Biochemist: The target is eukaryotic uS10, a protein of the small ribosomal subunit: MSAPPIKPTKTAETEGEVIHRIRITLTSRNVQAVEKVCAELKNKALDKNLKVSGPVRMPTKILKLLVRKSPCGEGTNTYDRFQMRIHKRVLDLHSPSEVVRQLTNISIDAGVDVEVIIAN

The starting binder is this nanobody: QVQLVESGGGLVQPGGSLRLSCAASGFTFSSYNMNWYRQVPGQGLEWVTSITTGLIKIYADSVKGRFTVSRDNPKSTVSLQMNSLKPEDTGVYYCMAQGADNPYDKHWGQGTQVTVSS

Co-folded model of the target and the binder:
Amino acid sequence: MSAPPIKPTKTAETEGEVIHRIRITLTSRNVQAVEKVCAELKNKALDKNLKVSGPVRMPTKILKLLVRKSPCGEGTNTYDRFQMRIHKRVLDLHSPSEVVRQLTNISIDAGVDVEVIIAN
Amino acid sequence: QVQLVESGGGLVQPGGSLRLSCAASGFTFSSYNMNWYRQVPGQGLEWVTSITTGLIKIYADSVKGRFTVSRDNPKSTVSLQMNSLKPEDTGVYYCMAQGADNPYDKHWGQGTQVTVSS
């Protein structure tokens, strides 16, 4: 009844020749780091003769935190403001999924978050 | 001897959340890209998400924004946080390790059942 857990690997791997629309999203608090990783990914994609669009700079997200200035209750309506900026870049490319695996096999600077979406 | 053991599956209502975990042993975990696949009843095996040795997270379009993959190299585990679950997410979820330098070096777990149902 239950089949062995061995999957039909041909089905999953043979689609590696299909060209997918791929979106790579990079975010970081460090603008220089995000630009460096973006450039590295773009250069690698161009070296493999892929169609690349971007990077597109998305609006910087500003996170704000208000902290009361006085722990003792005096001046209870005064606040310190803290801000953090989150920089976001988007690259679009068209590639077989196997090539994407090769592109994403890179070393990423600390503090950069990279997410890849593979569309059909 | 290589082992991948999935856990965290179960029955959950639509809109619910589950967190799957995969514990690895018998190989250098940090040198492998980690993958989640699912077997949906009546359909073939479907790739869901991957996390590379460089911590790049890759998602299928069908799960973007709902699933989050992560890995903990010191503990040799990979996790899949599944939010906003739909009945279409029902299936057996498999963890798969693939050598970063050798795409033919693959190891599969036995799977964990996830059922999303009212």

How does it sit?

Structural biologist: Numbering each chain sequentially, the binder's K57, Y59 and D61 form backbone hydrogen bonds along the target strand at V114, V116 and I118. CDR2 residues I56 and I58 pack between that strand and the target's helical T104, while framework W47 rests against target I118. Every structure and outcome here is a computed prediction, untested by experiment.

Biochemist: The first design has T to N at position 52 and I to Q at position 58. Both original residues contact target T104, and I58 also meets V116 and I118.

Structural biologist: It is far less likely to bind, by the model, and has no reliable pose. A polar glutamine may suit that hydrophobic patch poorly, but the substitutions weren't separated.

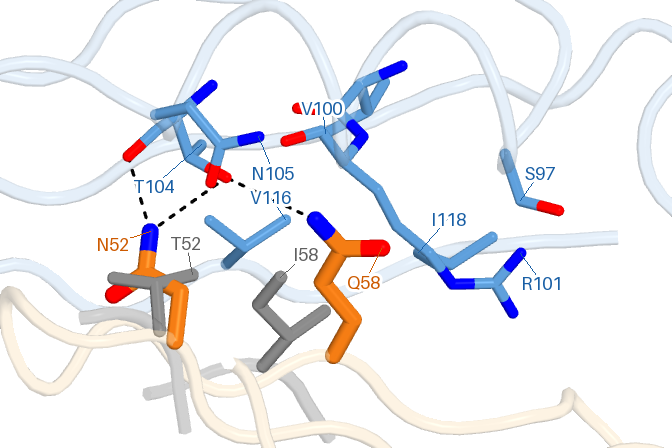
T to N at position 52 and I to Q at position 58 near target T104, V116 and I118, with old side chains gray, new ones orange and target residues blue. The close-ups each come from a single predicted structure, whose polar contacts are dashed; the discussion ignores those that don't recur across predictions.

Biochemist: What about Y to D at position 59? The tyrosine pairs with the target strand and lies against its I117.

Structural biologist: Predicted binding becomes much less likely, with no clear placement. Aspartate probably covers I117 poorly and may repel the target's nearby E115.

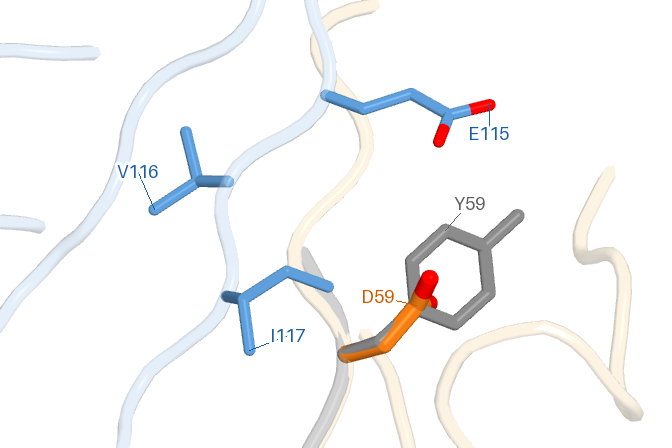
Y to D at position 59, overlaid on the earlier pose, beside target E115, V116 and I117.

Biochemist: And I to V at position 56, which nestles among target T104, I106, I108 and V114?

Structural biologist: The modelled chance of binding hardly changes, so isoleucine stays. Valine keeps T104 and V114 but loses I106 and I108, and binder I58 slips off T104. Its similar branched shape apparently suffices.

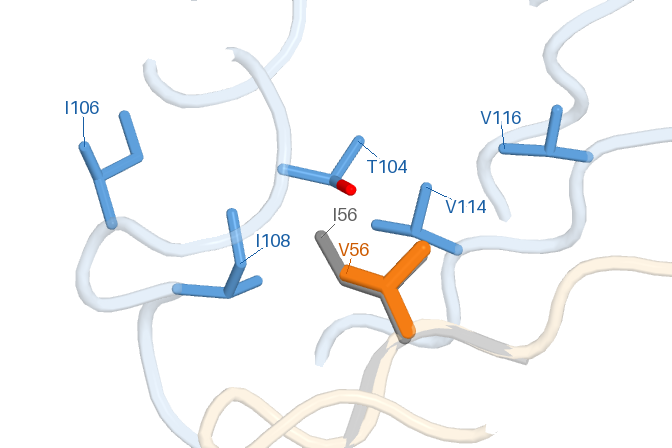
I to V at position 56 among target T104, I106, I108 and V114.

Biochemist: Then I to M at position 56, in the same pocket?

Structural biologist: The model rates that far less likely to bind and cannot place it reliably. Methionine is hydrophobic too, so its longer, unbranched shape is the probable difficulty.

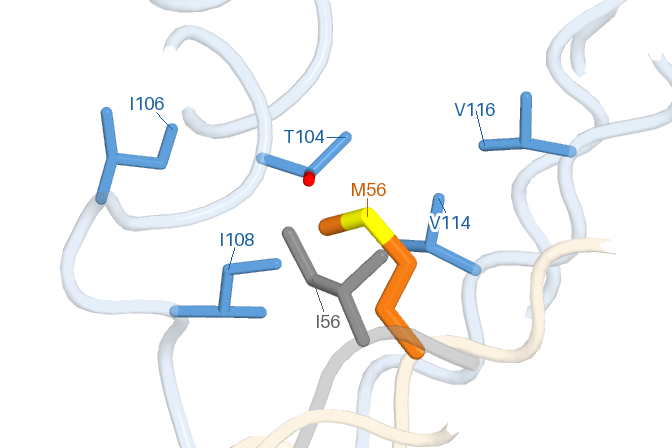
I to M at position 56 among target T104, I106, I108 and V114.

Biochemist: Next is K to R at position 57, where lysine's backbone bonds to target V114 and V116.

Structural biologist: This design is more likely to bind, by the model, and becomes the running best. Arginine keeps those bonds and adds a salt bridge to target D113, plausibly because its broad charged tip reaches the carboxylate more easily.

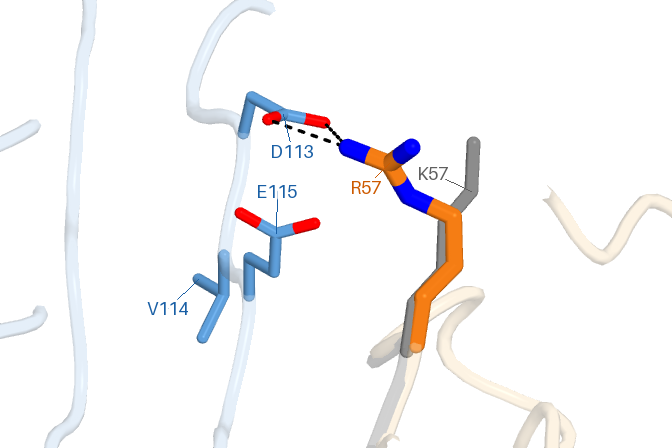
K to R at position 57 beside target D113, V114 and E115.

Biochemist: What of I to L at position 56 with P to R at position 103? I56 now contacts target T104, I108 and V114, while P103, in CDR3, has no lasting partner.

Structural biologist: Binding is predicted to be much less likely, and the pose is uncertain. I suspect the pocket substitution, though this pair alone cannot settle it.

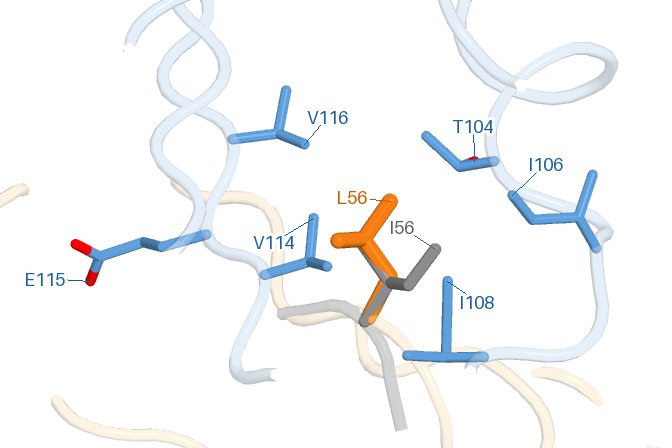
I to L at position 56, overlaid on the earlier pose, near target T104, I108 and V114.

Biochemist: How about N to A at position 33, in CDR1? The asparagine only grazes target N105.

Structural biologist: The model finds it less likely to bind. Alanine has no stable target contact. So small a loss hardly explains the result, though asparagine might support the surrounding loops.

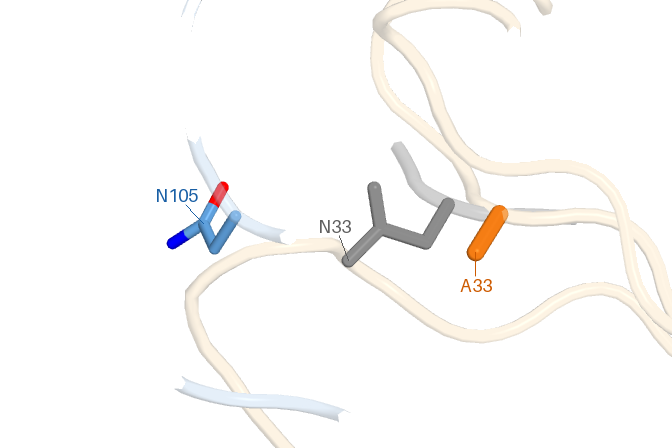
N to A at position 33 near target N105.

Biochemist: Now L to Y at position 55 and R to L at position 57. L55 brushes target V114, and R57 bridges to D113.

Structural biologist: The predicted likelihood of binding drops sharply, with no settled pose. Leucine cannot make the salt bridge, and tyrosine may crowd the loop. Either could matter.

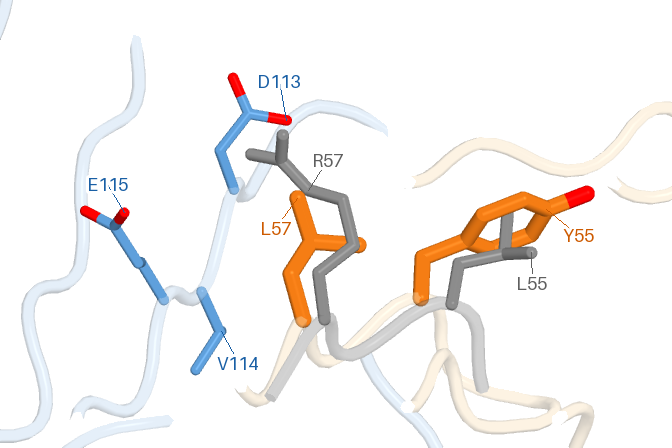
L to Y at position 55 and R to L at position 57 beside target D113, V114 and E115.

Biochemist: And I to Q at position 56, against target T104, I108 and V114?

Structural biologist: Much less likely to bind, by the model, which finds no dependable arrangement. Glutamine presumably brings both the wrong shape and a polar amide to a largely nonpolar pocket.

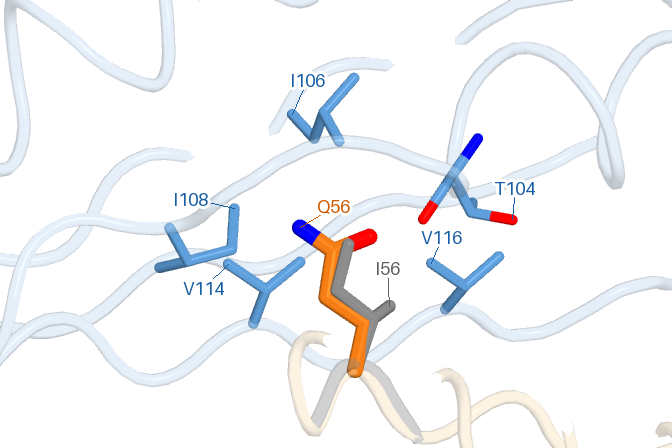
I to Q at position 56, overlaid on the earlier pose, near target T104, I108 and V114.

Biochemist: Take I to T at position 56, in that pocket, with Y to H at position 59, where tyrosine now lies against target E115 and I117.

Structural biologist: The model makes binding far less likely and leaves the pose unresolved. Both positions lose hydrophobic surface, a plausible cause, but I can't divide the blame.

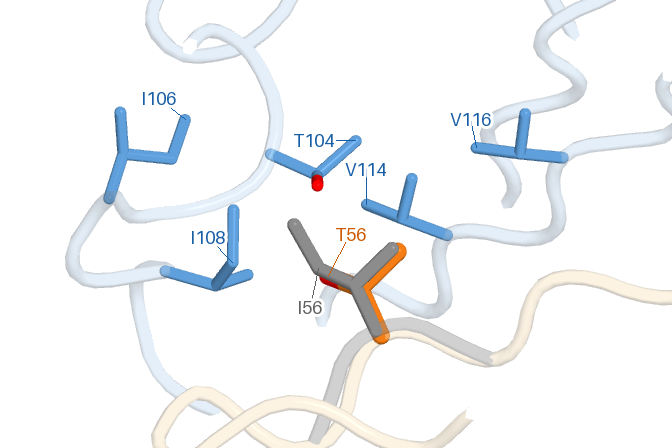
I to T at position 56, overlaid on the earlier pose, near target T104, I108 and V114.

Biochemist: What does P to H at position 103 do? The proline makes no consistent target contact.

Structural biologist: The design is about as likely to bind, by the model, and isn't kept. Histidine just skims target E98, seemingly too lightly to matter.

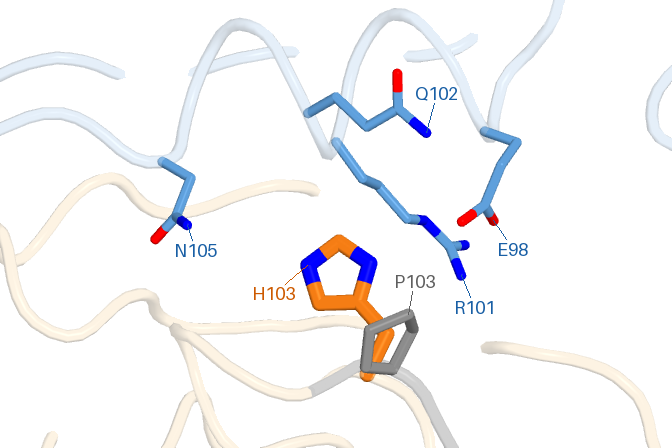
P to H at position 103 near target E98, R101, Q102 and N105.

Biochemist: And I to L at position 56 alone, facing target T104, I108 and V114?

Structural biologist: Binding becomes far less likely in the prediction, with no trustworthy pose, so leucine could account for the earlier paired result. Isoleucine and valine branch at the beta carbon, whereas leucine branches farther out. Early branching probably fits the pocket and favors an extended backbone.

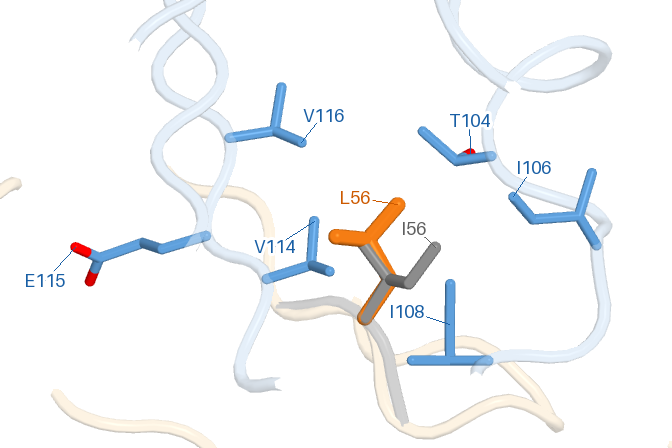
I to L at position 56, overlaid on the earlier pose, near target T104, I108 and V114.

Biochemist: Then G to E at position 54? The glycine lightly touches target I106 and I108.

Structural biologist: By the model, it is much less likely to bind, and it lacks a clear pose. Glutamate may push charge against those isoleucines, or the turn may need glycine's flexibility.

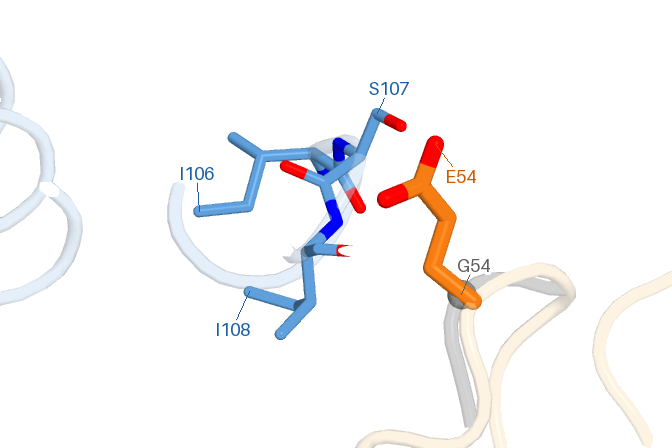
G to E at position 54, overlaid on the earlier pose, beside target I106, S107 and I108.

Biochemist: Consider L to G at position 55 with Y to F at position 59. L55 grazes target V114, and Y59 covers E115 and I117.

Structural biologist: The model judges this more likely to bind, making it the running best. G55 still brushes V114, and F59 retains tyrosine's packing and backbone bonds. Elsewhere, binder R57 gains a salt bridge to target E115, and framework W108 meets target P8. Glycine may relax the turn, or losing the hydroxyl may free E115, but neither substitution was tried alone.

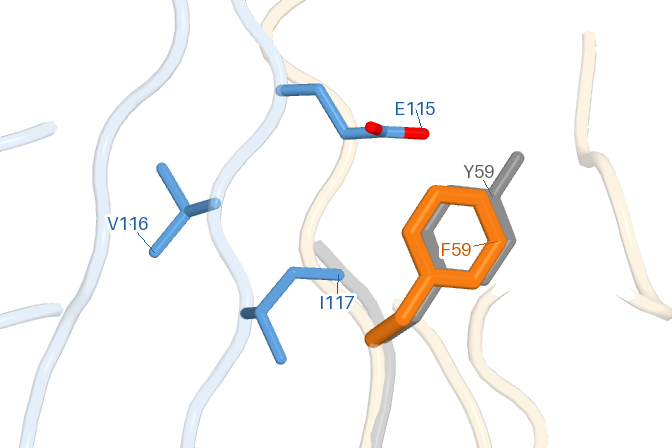
Y to F at position 59 beside target E115, V116 and I117.

Biochemist: What about Q to E at position 98 and Y to S at position 104, both in the binder's CDR3? Neither original residue steadily contacts the target.

Structural biologist: The predicted chance of binding is essentially unchanged, so neither is carried forward. Binder E98 forms a salt bridge with target R101, while S104 finds no partner. An exposed charge pair may add little, or the substitutions may offset each other.

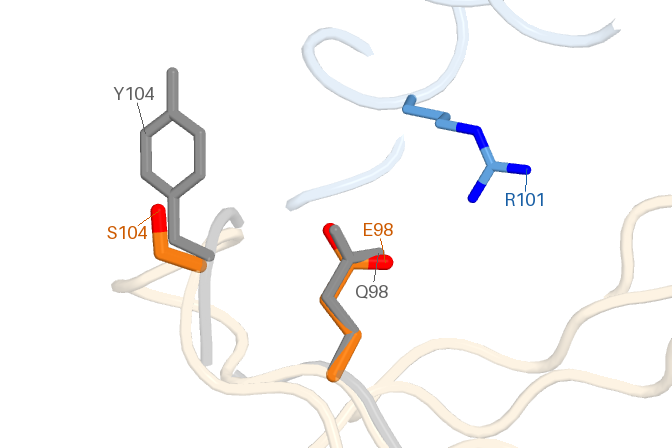
Q to E at position 98 and Y to S at position 104, with target R101.

Biochemist: And R to K at position 57, where arginine now bridges target D113 and E115?

Structural biologist: That is far less likely to bind, by the model, and has no convincing pose. Lysine probably spans those acids less well. Yet the starting design docked with lysine, so the size of the drop may depend on the substitutions at 55 and 59.

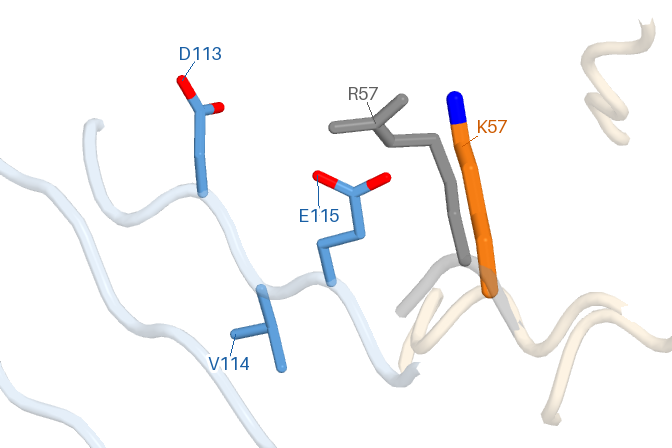
R to K at position 57 beside target D113, V114 and E115.

Biochemist: Then R to H at position 57 with F to D at position 59? R57 holds those acids, and F59 lies on target E115 and I117.

Structural biologist: The model considers binding much less likely and offers no firm placement. Histidine is shorter and mostly neutral, while aspartate puts negative charge near an acidic patch. Both may contribute, although aspartate alone was very costly earlier.

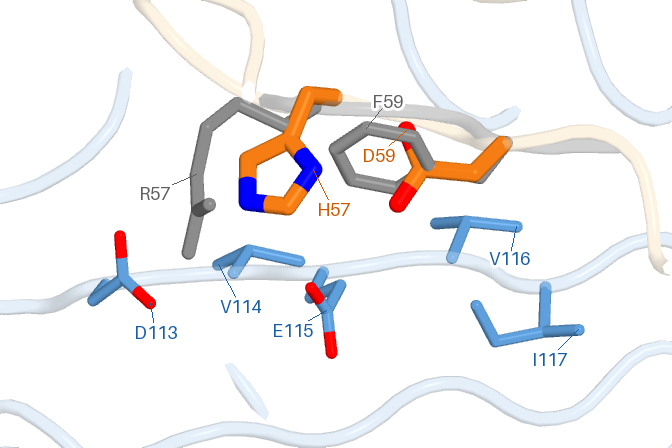
R to H at position 57 and F to D at position 59, overlaid on the earlier pose, along target D113 to I117.

Biochemist: Which design comes out best overall?

Structural biologist: The one with L to G at position 55, K to R at position 57 and Y to F at position 59: QVQLVESGGGLVQPGGSLRLSCAASGFTFSSYNMNWYRQVPGQGLEWVTSITTGGIRIFADSVKGRFTVSRDNPKSTVSLQMNSLKPEDTGVYYCMAQGADNPYDKHWGQGTQVTVSS

It is far more likely to bind than the start, by the model, though its predicted interface is only moderately certain.

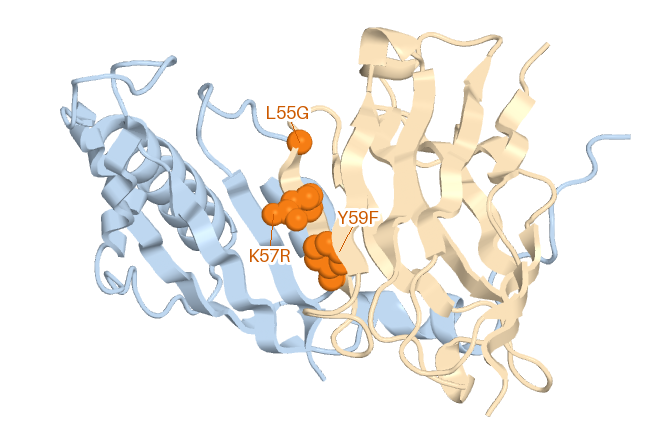
The final complex, with the target pale blue, the binder pale orange and side chains that differ from the start as orange spheres.

Biochemist: So what does this target want from a binder?

Structural biologist: The predictions favor backbone pairing from binder positions 57, 59 and 61 along the target strand from V114 to I118. They favor a nonpolar, beta-branched residue at 56, arginine at 57 for target D113 and E115, and an aromatic ring at 59 over target I117. The best design also keeps N33, G54 and hydrophobic I58, with glycine at 55 accompanying F59. Its framework packs against target I118 through W47, and against target P8 through L45 and W108.

The model disfavors leucine, methionine or glutamine at 56, glutamate at 54, aspartate at 59 and alanine at 33, and the added CDR3 contacts bring no clear predicted gain.